# Shaping a Minibinder Against Flavodoxin

The surface of flavodoxin covered by this binder consisted mainly of one face of a helix and the loops beside it. Small and nonpolar residues filled its middle, while charged and polar side chains lay around the rim. The binder, a chain of 67 residues, met this surface with its first and second helices.

Target sequence: MTRRILTCTTAAPPHHRTTAPPHHASMKTLLIVYHTMTGGTRQMAEAAAAAARTQEGVAVVLKRAAEAGPDDVLAADGYLFATPENLAAIAGMMKDFFDRCYYPALDRINGRPYATMICAGSDGQNALRQVERIATGWRLNPVAPGLIVCTHAQTPERILAPKQIEADDLARCAALGEGLAAGLALGVF

Starting binder: SESERALLNIQFVLNHQPKTREEFEDLTEKLLKKVGLDPEAFREVIEEVASKVYDDGNAEDFFRRRQ

Predicted complex (target, then binder):
């Protein structure tokens, strides 16, 4: 992302800029937004956030979709969206987040990197497609293939039961968060 | 596994679409080190990917086909 040097363009006379402000030029922000019904997507988002937080040079903001808003989107340098696939679509609360943030962010976040994680029973492709289509409308840059974790819940009682995501799948979520954070910190994106 | 992490991070670099083999290899080394992986342990994979993408001047065609 472009370096903003708060340089000599203020109305004030030129004098050496204070270095006291937070060092925004060397600190990137990764916003991880998730929704969950039965805990699966929370586990995935938390694994990604924990791994991302091991990376110096990036601040990680982890929020539920209901609690994230336009200011969070505008402040971040990159995004990780995590949602269950419910009824062949993204969760309604994730769609609500996208709806609330679209116009405030329009043309202000172009080119910022994103990735997607989906928690699904047996498919997840349509939810992934929906996020990717929305992100394209936001003019974001996809930097990884979407990660779909299938729980293989196919009966009503298994679909409604609390989920336990397998360790190998959590490791894949962690790797995605880690690499996204590292890439932001190094300026690869 | 470490191999899966390495491949994912190589994918991050490829999605940046580095113009030259040298840029690809530099970014890959930096990213792998940053995430705590040893680039030498993955040298053969890095070289194989670099050859497939950049050998014989095929990078533009490779990136076009992935789009």
């Amino acid at each position: 992302m472009t370096r903003r040097i708060l340089t000599c363009t203020t109305a004030a006379p030129p004098h050496h800029r204070t270095t006291a402000p937070p060092h925004h030029a060397s600190m990137k922000t990764l916003l991880i937004v998730y929704h969950t019904m039965t805990g699966g997507t929370r586990q995935m988002a938390e694994a990604a956030a924990a791994a991302a937080r091991t990376q110096e040079g990036v601040a990680v903001v982890l929020k539920r979709a209901a609690e994230a808003g336009p200011d969070d989107v505008l402040a971040a340098d990159g995004y990780l969206f995590a949602t269950p696939e419910n009824l062949a679509a993204i969760a309604g609360m994730m769609k609500d987040f996208f709806d609330r943030c679209y116009y405030p962010a329009l043309d202000r976040i172009n080119g910022r990197p994103y990735a997607t994680m989906i928690c699904a029973g047996s498919d997840g492709q349509n939810a992934l497609r929906q996020v990717e289509r929305i992100a394209t409308g936001w003019r974001l840059n996809p930097v990884a293939p979407g990660l779909i974790v299938c729980t293989h819940a196919q009966t009503p009682e298994r679909i409604l039961a609390p989920k336990q995501i397998e360790a190998d799948d959590l490791a894949r979520c962690a790797a995605l968060g880690e690499g996204l954070a590292a890439g932001l910190a190094l300026g690869v994106f | 596994s470490e191999s899966e992490r390495a491949l994912l991070n190589i994918q991050f670099v490829l999605n940046h679409q580095p113009k030259t083999r040298e840029e690809f290899e530099d970014l890959t080394e930096k990213l792998l080190k940053k995430v705590g992986l040893d680039p030498e342990a993955f040298r053969e994979v890095i070289e194989e990917v670099a050859s497939k993408v950049y050998d014989d001047g095929n990078a533009e065609d490779f990136f076009r086909r992935r789009q």

All structures and binding outcomes here came from computational assessment of predicted interfaces, not from measurement.

On the binder's first helix, Glu4 and Arg5 initially formed salt bridges with target Arg172 and Glu178. Leu8 rested on target Ala175 and Leu176, Gln11 on Pro145, and Phe12 in the nonpolar middle, while Asn15 and His16 hydrogen-bonded to the target's loop backbone. The second helix contributed Leu31, Lys34 and Val35.

Each candidate was made from the best design so far, called the reference, and compared with it. Substitutions always refer to binder residues.

## The rim and the flanking nonpolar contacts

Candidate 1 carried Arg5→Asp/Lys34→Glu and scored far below the starting design. Arg5 had paired with target Glu178, while Lys34 had hydrogen-bonded to target Gln55 and the Glu56 backbone and lain against Ala182 and Leu186. No reliable binding arrangement emerged. Both substitutions put negative charge near acidic target residues, so repulsion was a plausible cause.

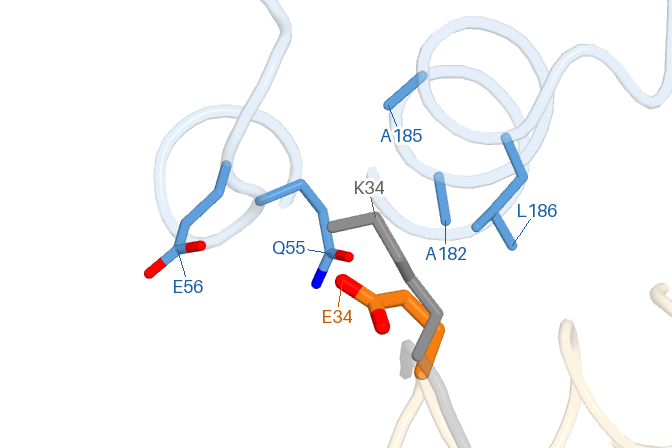
Lys34→Glu near target Gln55, Glu56, Ala182 and Leu186, with the old side chain gray, the new one orange and target residues blue. Throughout, dashed lines are the polar contacts of just the one model drawn; the description keeps to bonds found in a majority of the models.

With Leu8→Ala/Gln11→Asn, candidate 2, predicted affinity fell. Ala8 still touched target Ala175 but no longer reached Leu176, and Asn11 only grazed Pro145 and Val143. Elsewhere, binder Arg5 gained contact with target Ala175, while binder Leu31 lost Leu186. Shortening both side chains probably left the nonpolar surface less well covered.

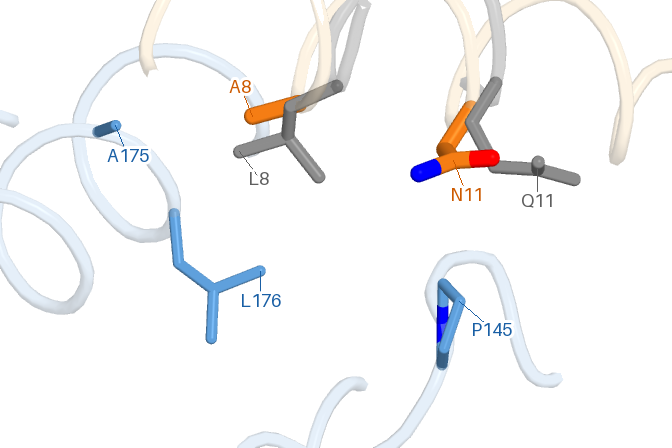
Leu8→Ala/Gln11→Asn beside target Pro145, Ala175 and Leu176.

Candidate 3, Asn15→Ser/Leu31→Asn, was expected to reduce affinity greatly. Asn15 had rested on target Val143 and bonded to its backbone, and Leu31 had covered target Ala182 and Leu186. The new binder could not be placed with confidence. A polar amide would make a poor partner for those hydrocarbon side chains, although its effect could not be separated from that of the serine.

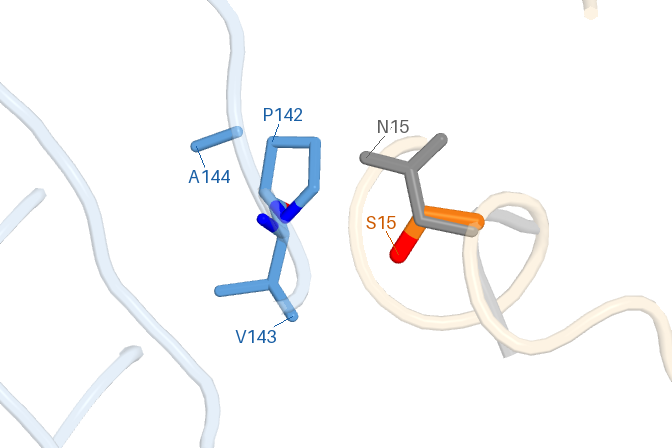
Asn15→Ser laid onto the reference pose, near target Pro142, Val143 and Ala144.

Candidate 4 introduced His16→Gln/Val35→Ile, and predicted affinity rose. Gln16 gave up histidine's hydrogen bond to the target Val188 backbone but lay against both Val188 and Phe189. Ile35 touched target Glu178, as valine had, and binder Lys34 lost its bond to Gln55. A better fit may have outweighed the lost hydrogen bonds. Both substitutions were carried into the new reference.

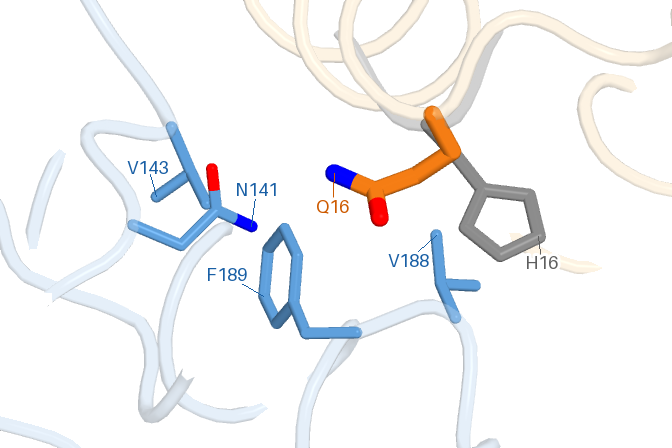
His16→Gln among target Asn141, Val143, Val188 and Phe189.

## The central patch and its neighbors

Predicted affinity was far lower for candidate 5, Leu8→Val/Phe12→Tyr/Lys30→Gly/Lys34→Ala. Phe12 had sat among target Val143, Ala144, Gly179, Leu180 and Phe189, with Leu8 and Lys34 covering parts of the target helix and Lys30 hardly involved. No dependable pose was found. Tyrosine may have brought a hydroxyl into a site with no partner for it, while valine and alanine offered less surface and glycine tends to weaken helices.

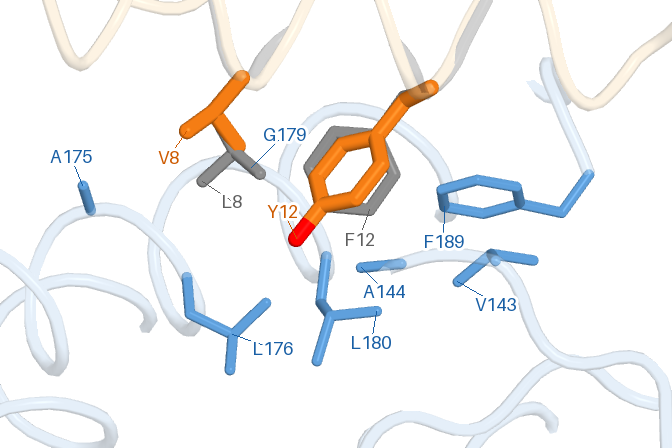
Phe12→Tyr/Leu8→Val laid onto the reference pose, near target Ala144, Ala175, Leu176, Gly179 and Phe189.

Candidate 6, Phe12→Met/Gln17→Glu, scored above the reference and replaced it. Met12 kept contact with target Ala144, Gly179 and Phe189 but not with Val143 or Leu180. Binder Gln16 gained a hydrogen bond to target Asn141, and Lys34 recovered its bond to Gln55. Flexible methionine may have let the neighboring residues settle more favorably than a rigid ring did. Position 17, in a binder loop, made no lasting contact before or after, though an indirect contribution remained possible.

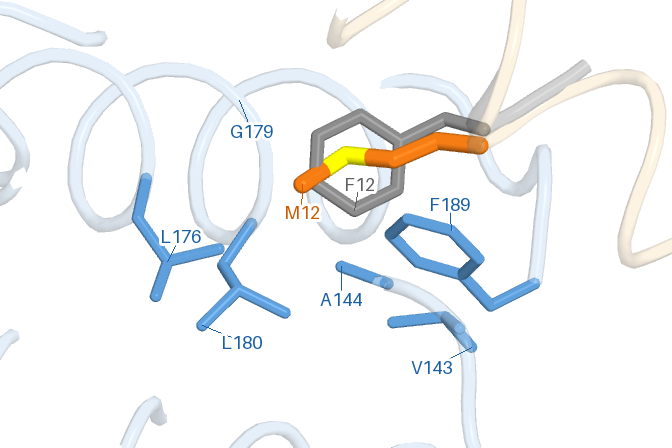
Phe12→Met among target Val143, Ala144, Gly179, Leu180 and Phe189.

In candidate 7, Met12→Tyr/Lys34→Met, predicted affinity fell steeply. The binder adopted a different pose in which Tyr12 left the central patch and merely brushed target Val188. Met34 took its place, against target Ala144, Leu176, Gly179, Leu180 and Phe189, and the lysine's hydrogen bonds at the rim were gone. The rearrangement suggested that the patch accepted methionine more readily than tyrosine.

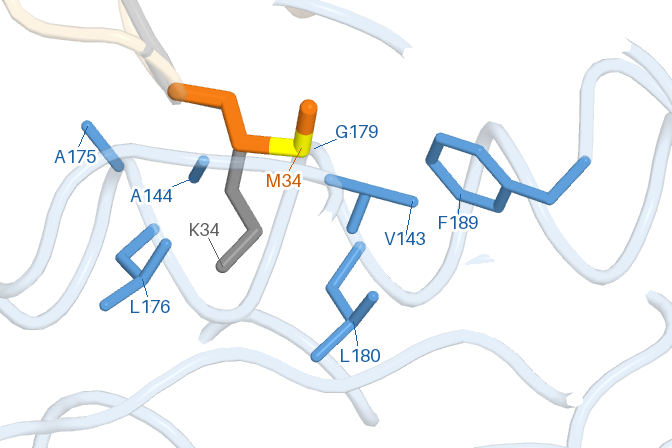
Lys34→Met with the old binder laid onto the new pose, near target Ala144, Leu176, Gly179, Leu180 and Phe189.

Candidate 8 combined Gln11→Arg/Met12→Glu and scored far below the reference. Gln11 had leaned on target Pro145 and Met12 had filled the central patch, but the variant gave no trustworthy complex. Burying a carboxylate among nonpolar groups strips away its water without compensation, which made Glu12 the likelier, though unproven, cause.

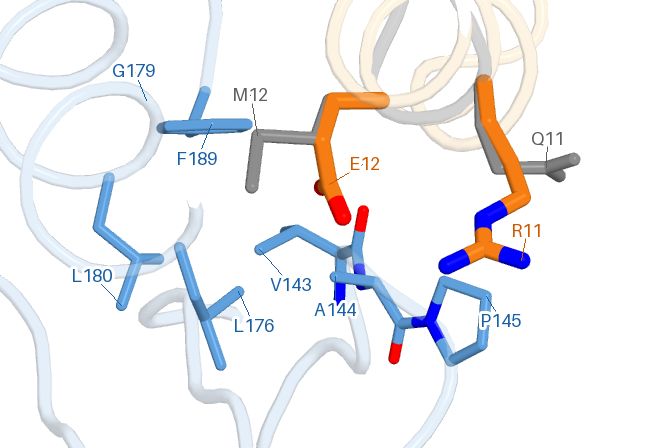
Met12→Glu/Gln11→Arg laid onto the reference pose, near target Ala144, Pro145, Gly179 and Phe189.

For candidate 9, Gln16→Lys/Lys34→Gln, predicted affinity was lower. Lys16 retained target Phe189 but lost Val188 and the hydrogen bond to Asn141. Gln34 kept the contacts with target Gln55, Ala182 and Leu186 but not the bond to the Glu56 backbone. Side chains at these sites probably needed the proper reach and bonding geometry as well as polarity.

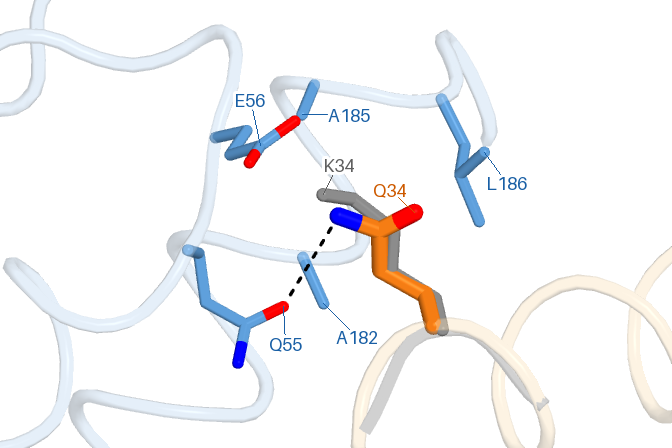
Lys34→Gln beside target Gln55, Glu56, Ala182 and Leu186.

Candidate 10, Met12→Val/Asn15→Met/Leu31→Ser/Ile35→Tyr, was expected to reduce affinity sharply. The original residues had touched the target's central patch, Val143, Ala182 and Leu186, and Glu178, respectively. With no convincing pose, the new contacts were unknown. Valine and serine may have been too short to maintain the packing, and tyrosine may have crowded the rim.

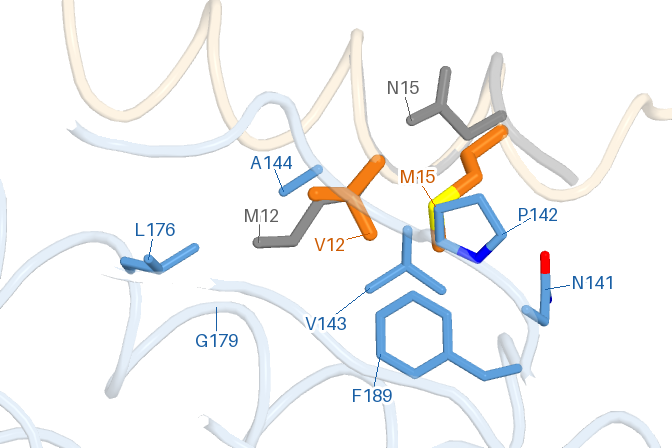
Met12→Val/Asn15→Met laid onto the reference pose, near target Val143, Ala144, Gly179 and Phe189.

Candidate 11 bore Leu8→Phe/Asn9→Gln/Met12→Asn/Asn15→Trp and scored below the reference. In a shifted pose, Phe8 added contact with target Arg172, Gln9 bonded to the Ala175 backbone, and Trp15 spread across Pro142 through Pro145 without asparagine's hydrogen bond. Asn12, however, only skimmed the target. Binder Gln16 exchanged Asn141 for the Val143 backbone and binder Leu27 reached Val188, while Gln11 lost Pro145 and Lys34 lost Gln55. New peripheral contacts apparently could not make up for these losses and a poorly filled center.

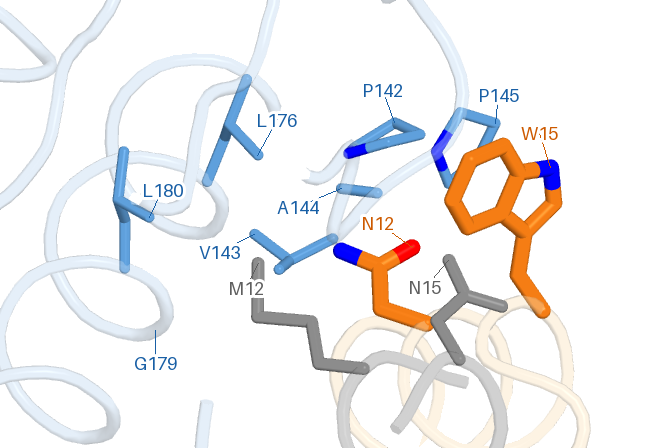
Met12→Asn/Asn15→Trp near target Pro142, Val143, Ala144, Pro145 and Leu176.

## The charged end of the helix and the loop edges

Predicted affinity fell a long way in candidate 12, Arg5→Tyr/Lys30→Gly. Tyr5 lay against target Ala175 and Glu178, replacing the salt bridge to Glu178 with a hydrogen bond. Position 30 scarcely touched target Leu186 in either form. The loss could have reflected the missing charge pair, a second helix made less stable by glycine, or both.

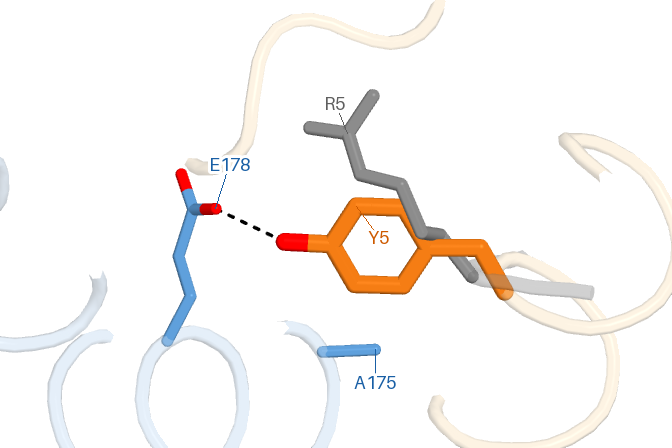
Arg5→Tyr beside target Ala175 and Glu178.

Candidate 13, Glu4→Tyr/Asn15→Ala/Lys33→Arg/Gln67→Arg, was expected to enhance affinity and became the reference. Glu4 had by then only a glancing contact with target Arg172, whereas Tyr4 rested on both Arg172 and Ala175. Ala15 stayed against target Val143 without the backbone hydrogen bond, and binder Lys34 lost its bond to Gln55. Positions 33 and 67 had no persistent target contact before or after. Added aromatic packing and alanine's preference for helices were reasonable explanations, but no substitution was tested alone.

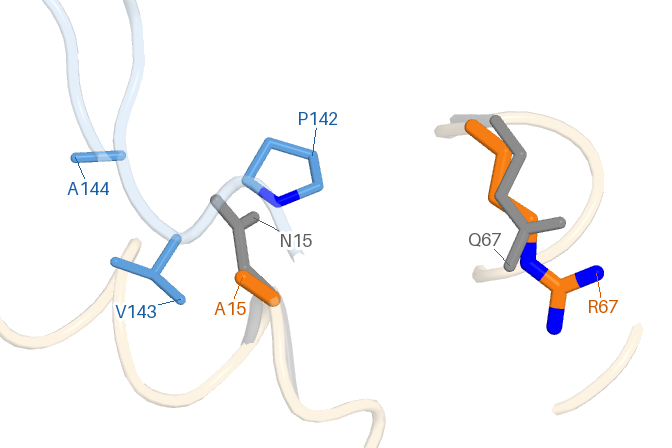
Asn15→Ala/Gln67→Arg, shown with target Pro142, Val143 and Ala144.

Candidate 14, Tyr4→Glu/Lys34→Asn, had lower predicted affinity. Glu4 traded the ring's packing for a salt bridge with target Arg172. Asn34 bonded to target Gln55 and touched Leu186, but lost Ala182 and the Glu56 backbone. As in candidate 9, an amide bonded to Gln55 seemed an incomplete replacement for the longer, charged lysine.

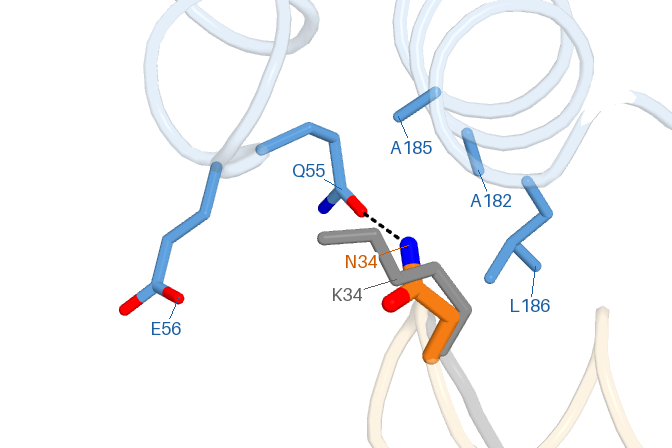
Lys34→Asn beside target Gln55, Glu56, Ala182 and Leu186.

## Across the helix face and adjoining loops

Candidate 15 contained Leu8→His/Met12→Tyr/Lys30→His/Leu31→His and scored far below the reference. Leu8 had covered target Ala175 and Leu176, Met12 the central patch, and Leu31 target Ala182, with Lys30 at the fringe. No credible arrangement was obtained. Rigid rings bearing polar atoms probably matched this surface poorly in both shape and chemistry.

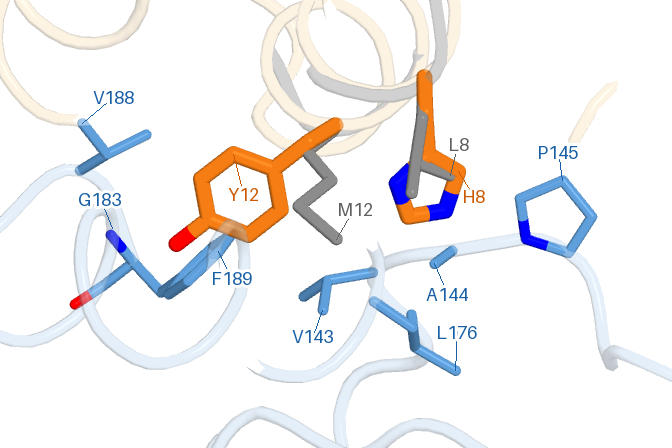
Met12→Tyr/Leu8→His laid onto the reference pose, near target Val143, Ala144, Leu176 and Phe189.

With Met12→Phe/Ala15→Gly/Gln16→His/Ile35→Val, candidate 16, predicted affinity was much lower. The pose shifted, and Phe12 touched target Val143, Leu176 and Leu180 in addition to methionine's partners. Gly15 lost Val143, His16 exchanged glutamine's contacts for a bond to the Val188 backbone, and Val35 remained on Glu178. Broader central contact thus did not guarantee a better design. Undoing earlier substitutions while placing glycine in a helix may have compounded the cost.

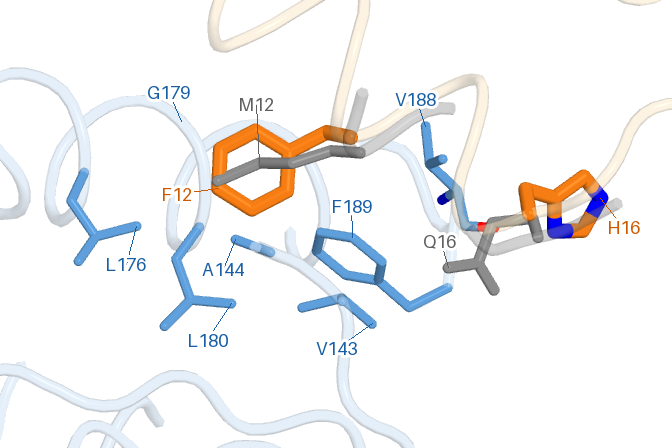
Met12→Phe/Gln16→His among target Val143, Ala144, Leu180, Val188 and Phe189.

Candidate 17, Met12→Tyr/Leu31→His, was expected to reduce affinity severely. Met12 had occupied the central patch and Leu31 had rested on target Ala182, and their replacements yielded no reliable pose. Every candidate containing Tyr12 had fared far worse than its reference, consistent with a poorly tolerated hydroxyl, although other substitutions always accompanied it.

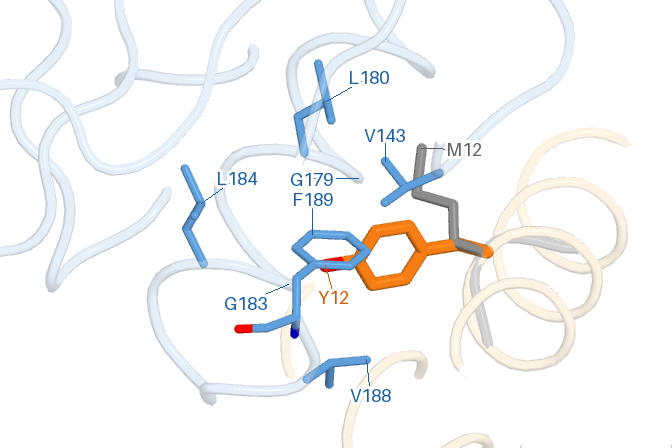
Met12→Tyr laid onto the reference pose, near target Val143, Gly179, Leu180, Gly183 and Phe189.

Candidate 18, Tyr4→Glu/Asn9→Ala/Gln11→Glu/Glu44→Asp, scored about level with the reference, which was retained. Glu4 again replaced tyrosine's packing with a salt bridge to target Arg172. Ala9 lost a faint contact with target Gly179, Glu11 only grazed Pro145 and Val143, and position 44, on the third helix, still made no stable contact. Unless opposing effects canceled, these positions were fairly tolerant, which pointed to Lys34→Asn as the likelier liability in candidate 14.

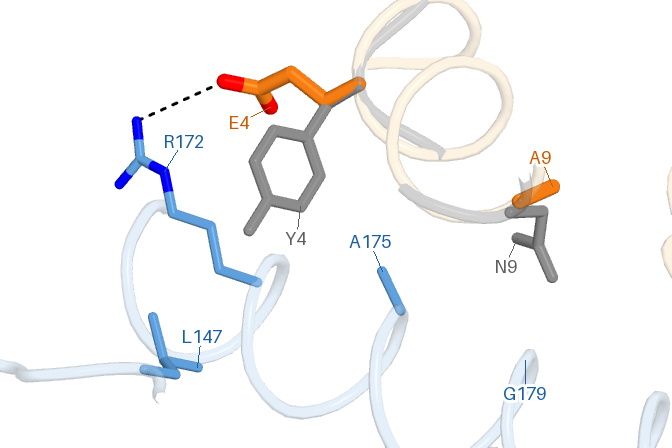
Tyr4→Glu/Asn9→Ala near target Leu147, Arg172, Ala175 and Gly179.

## The whole interface

Candidate 13 was the best design overall. It scored far above the starting binder, and its interface was predicted with confidence. It had accumulated Glu4→Tyr/Phe12→Met/Asn15→Ala/His16→Gln/Gln17→Glu/Lys33→Arg/Val35→Ile/Gln67→Arg.

Final binder: SESYRALLNIQMVLAQEPKTREEFEDLTEKLLRKIGLDPEAFREVIEEVASKVYDDGNAEDFFRRRR

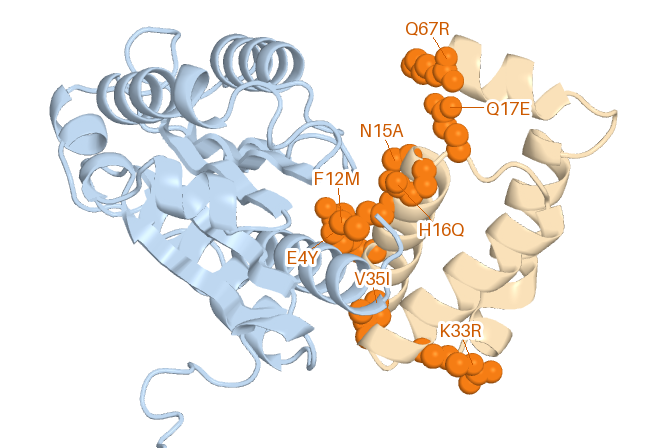
The final complex, with the target pale blue, the binder pale orange and side chains that differ from the start as orange spheres.

The predictions favored a nonpolar core on the binder: flexible Met12 against target Ala144, Gly179 and Phe189, flanked by Leu8 on Ala175 and Leu176 and by Leu31 on Ala182. Around it they favored long polar side chains, with binder Arg5 paired to target Glu178, Gln16 bonded to Asn141 while lying on Val188 and Phe189, and Lys34 reaching the Glu56 backbone across Ala182 and Leu186. Binder Ala15 on Val143, Gln11 on Pro145 and Ile35 on Glu178 completed the surface, and position 4 appeared to accept either tyrosine or glutamate beside target Arg172.

Because substitutions came in groups, the features to avoid were inferred from patterns. The predictions disfavored designs with tyrosine, valine or a small polar or acidic residue at binder position 12, polar residues at 31, replacements for Arg5, Leu8 or Lys34, or glycine within the contacting helices. They favored keeping the center filled and the rim partners within reach over simply adding contacts.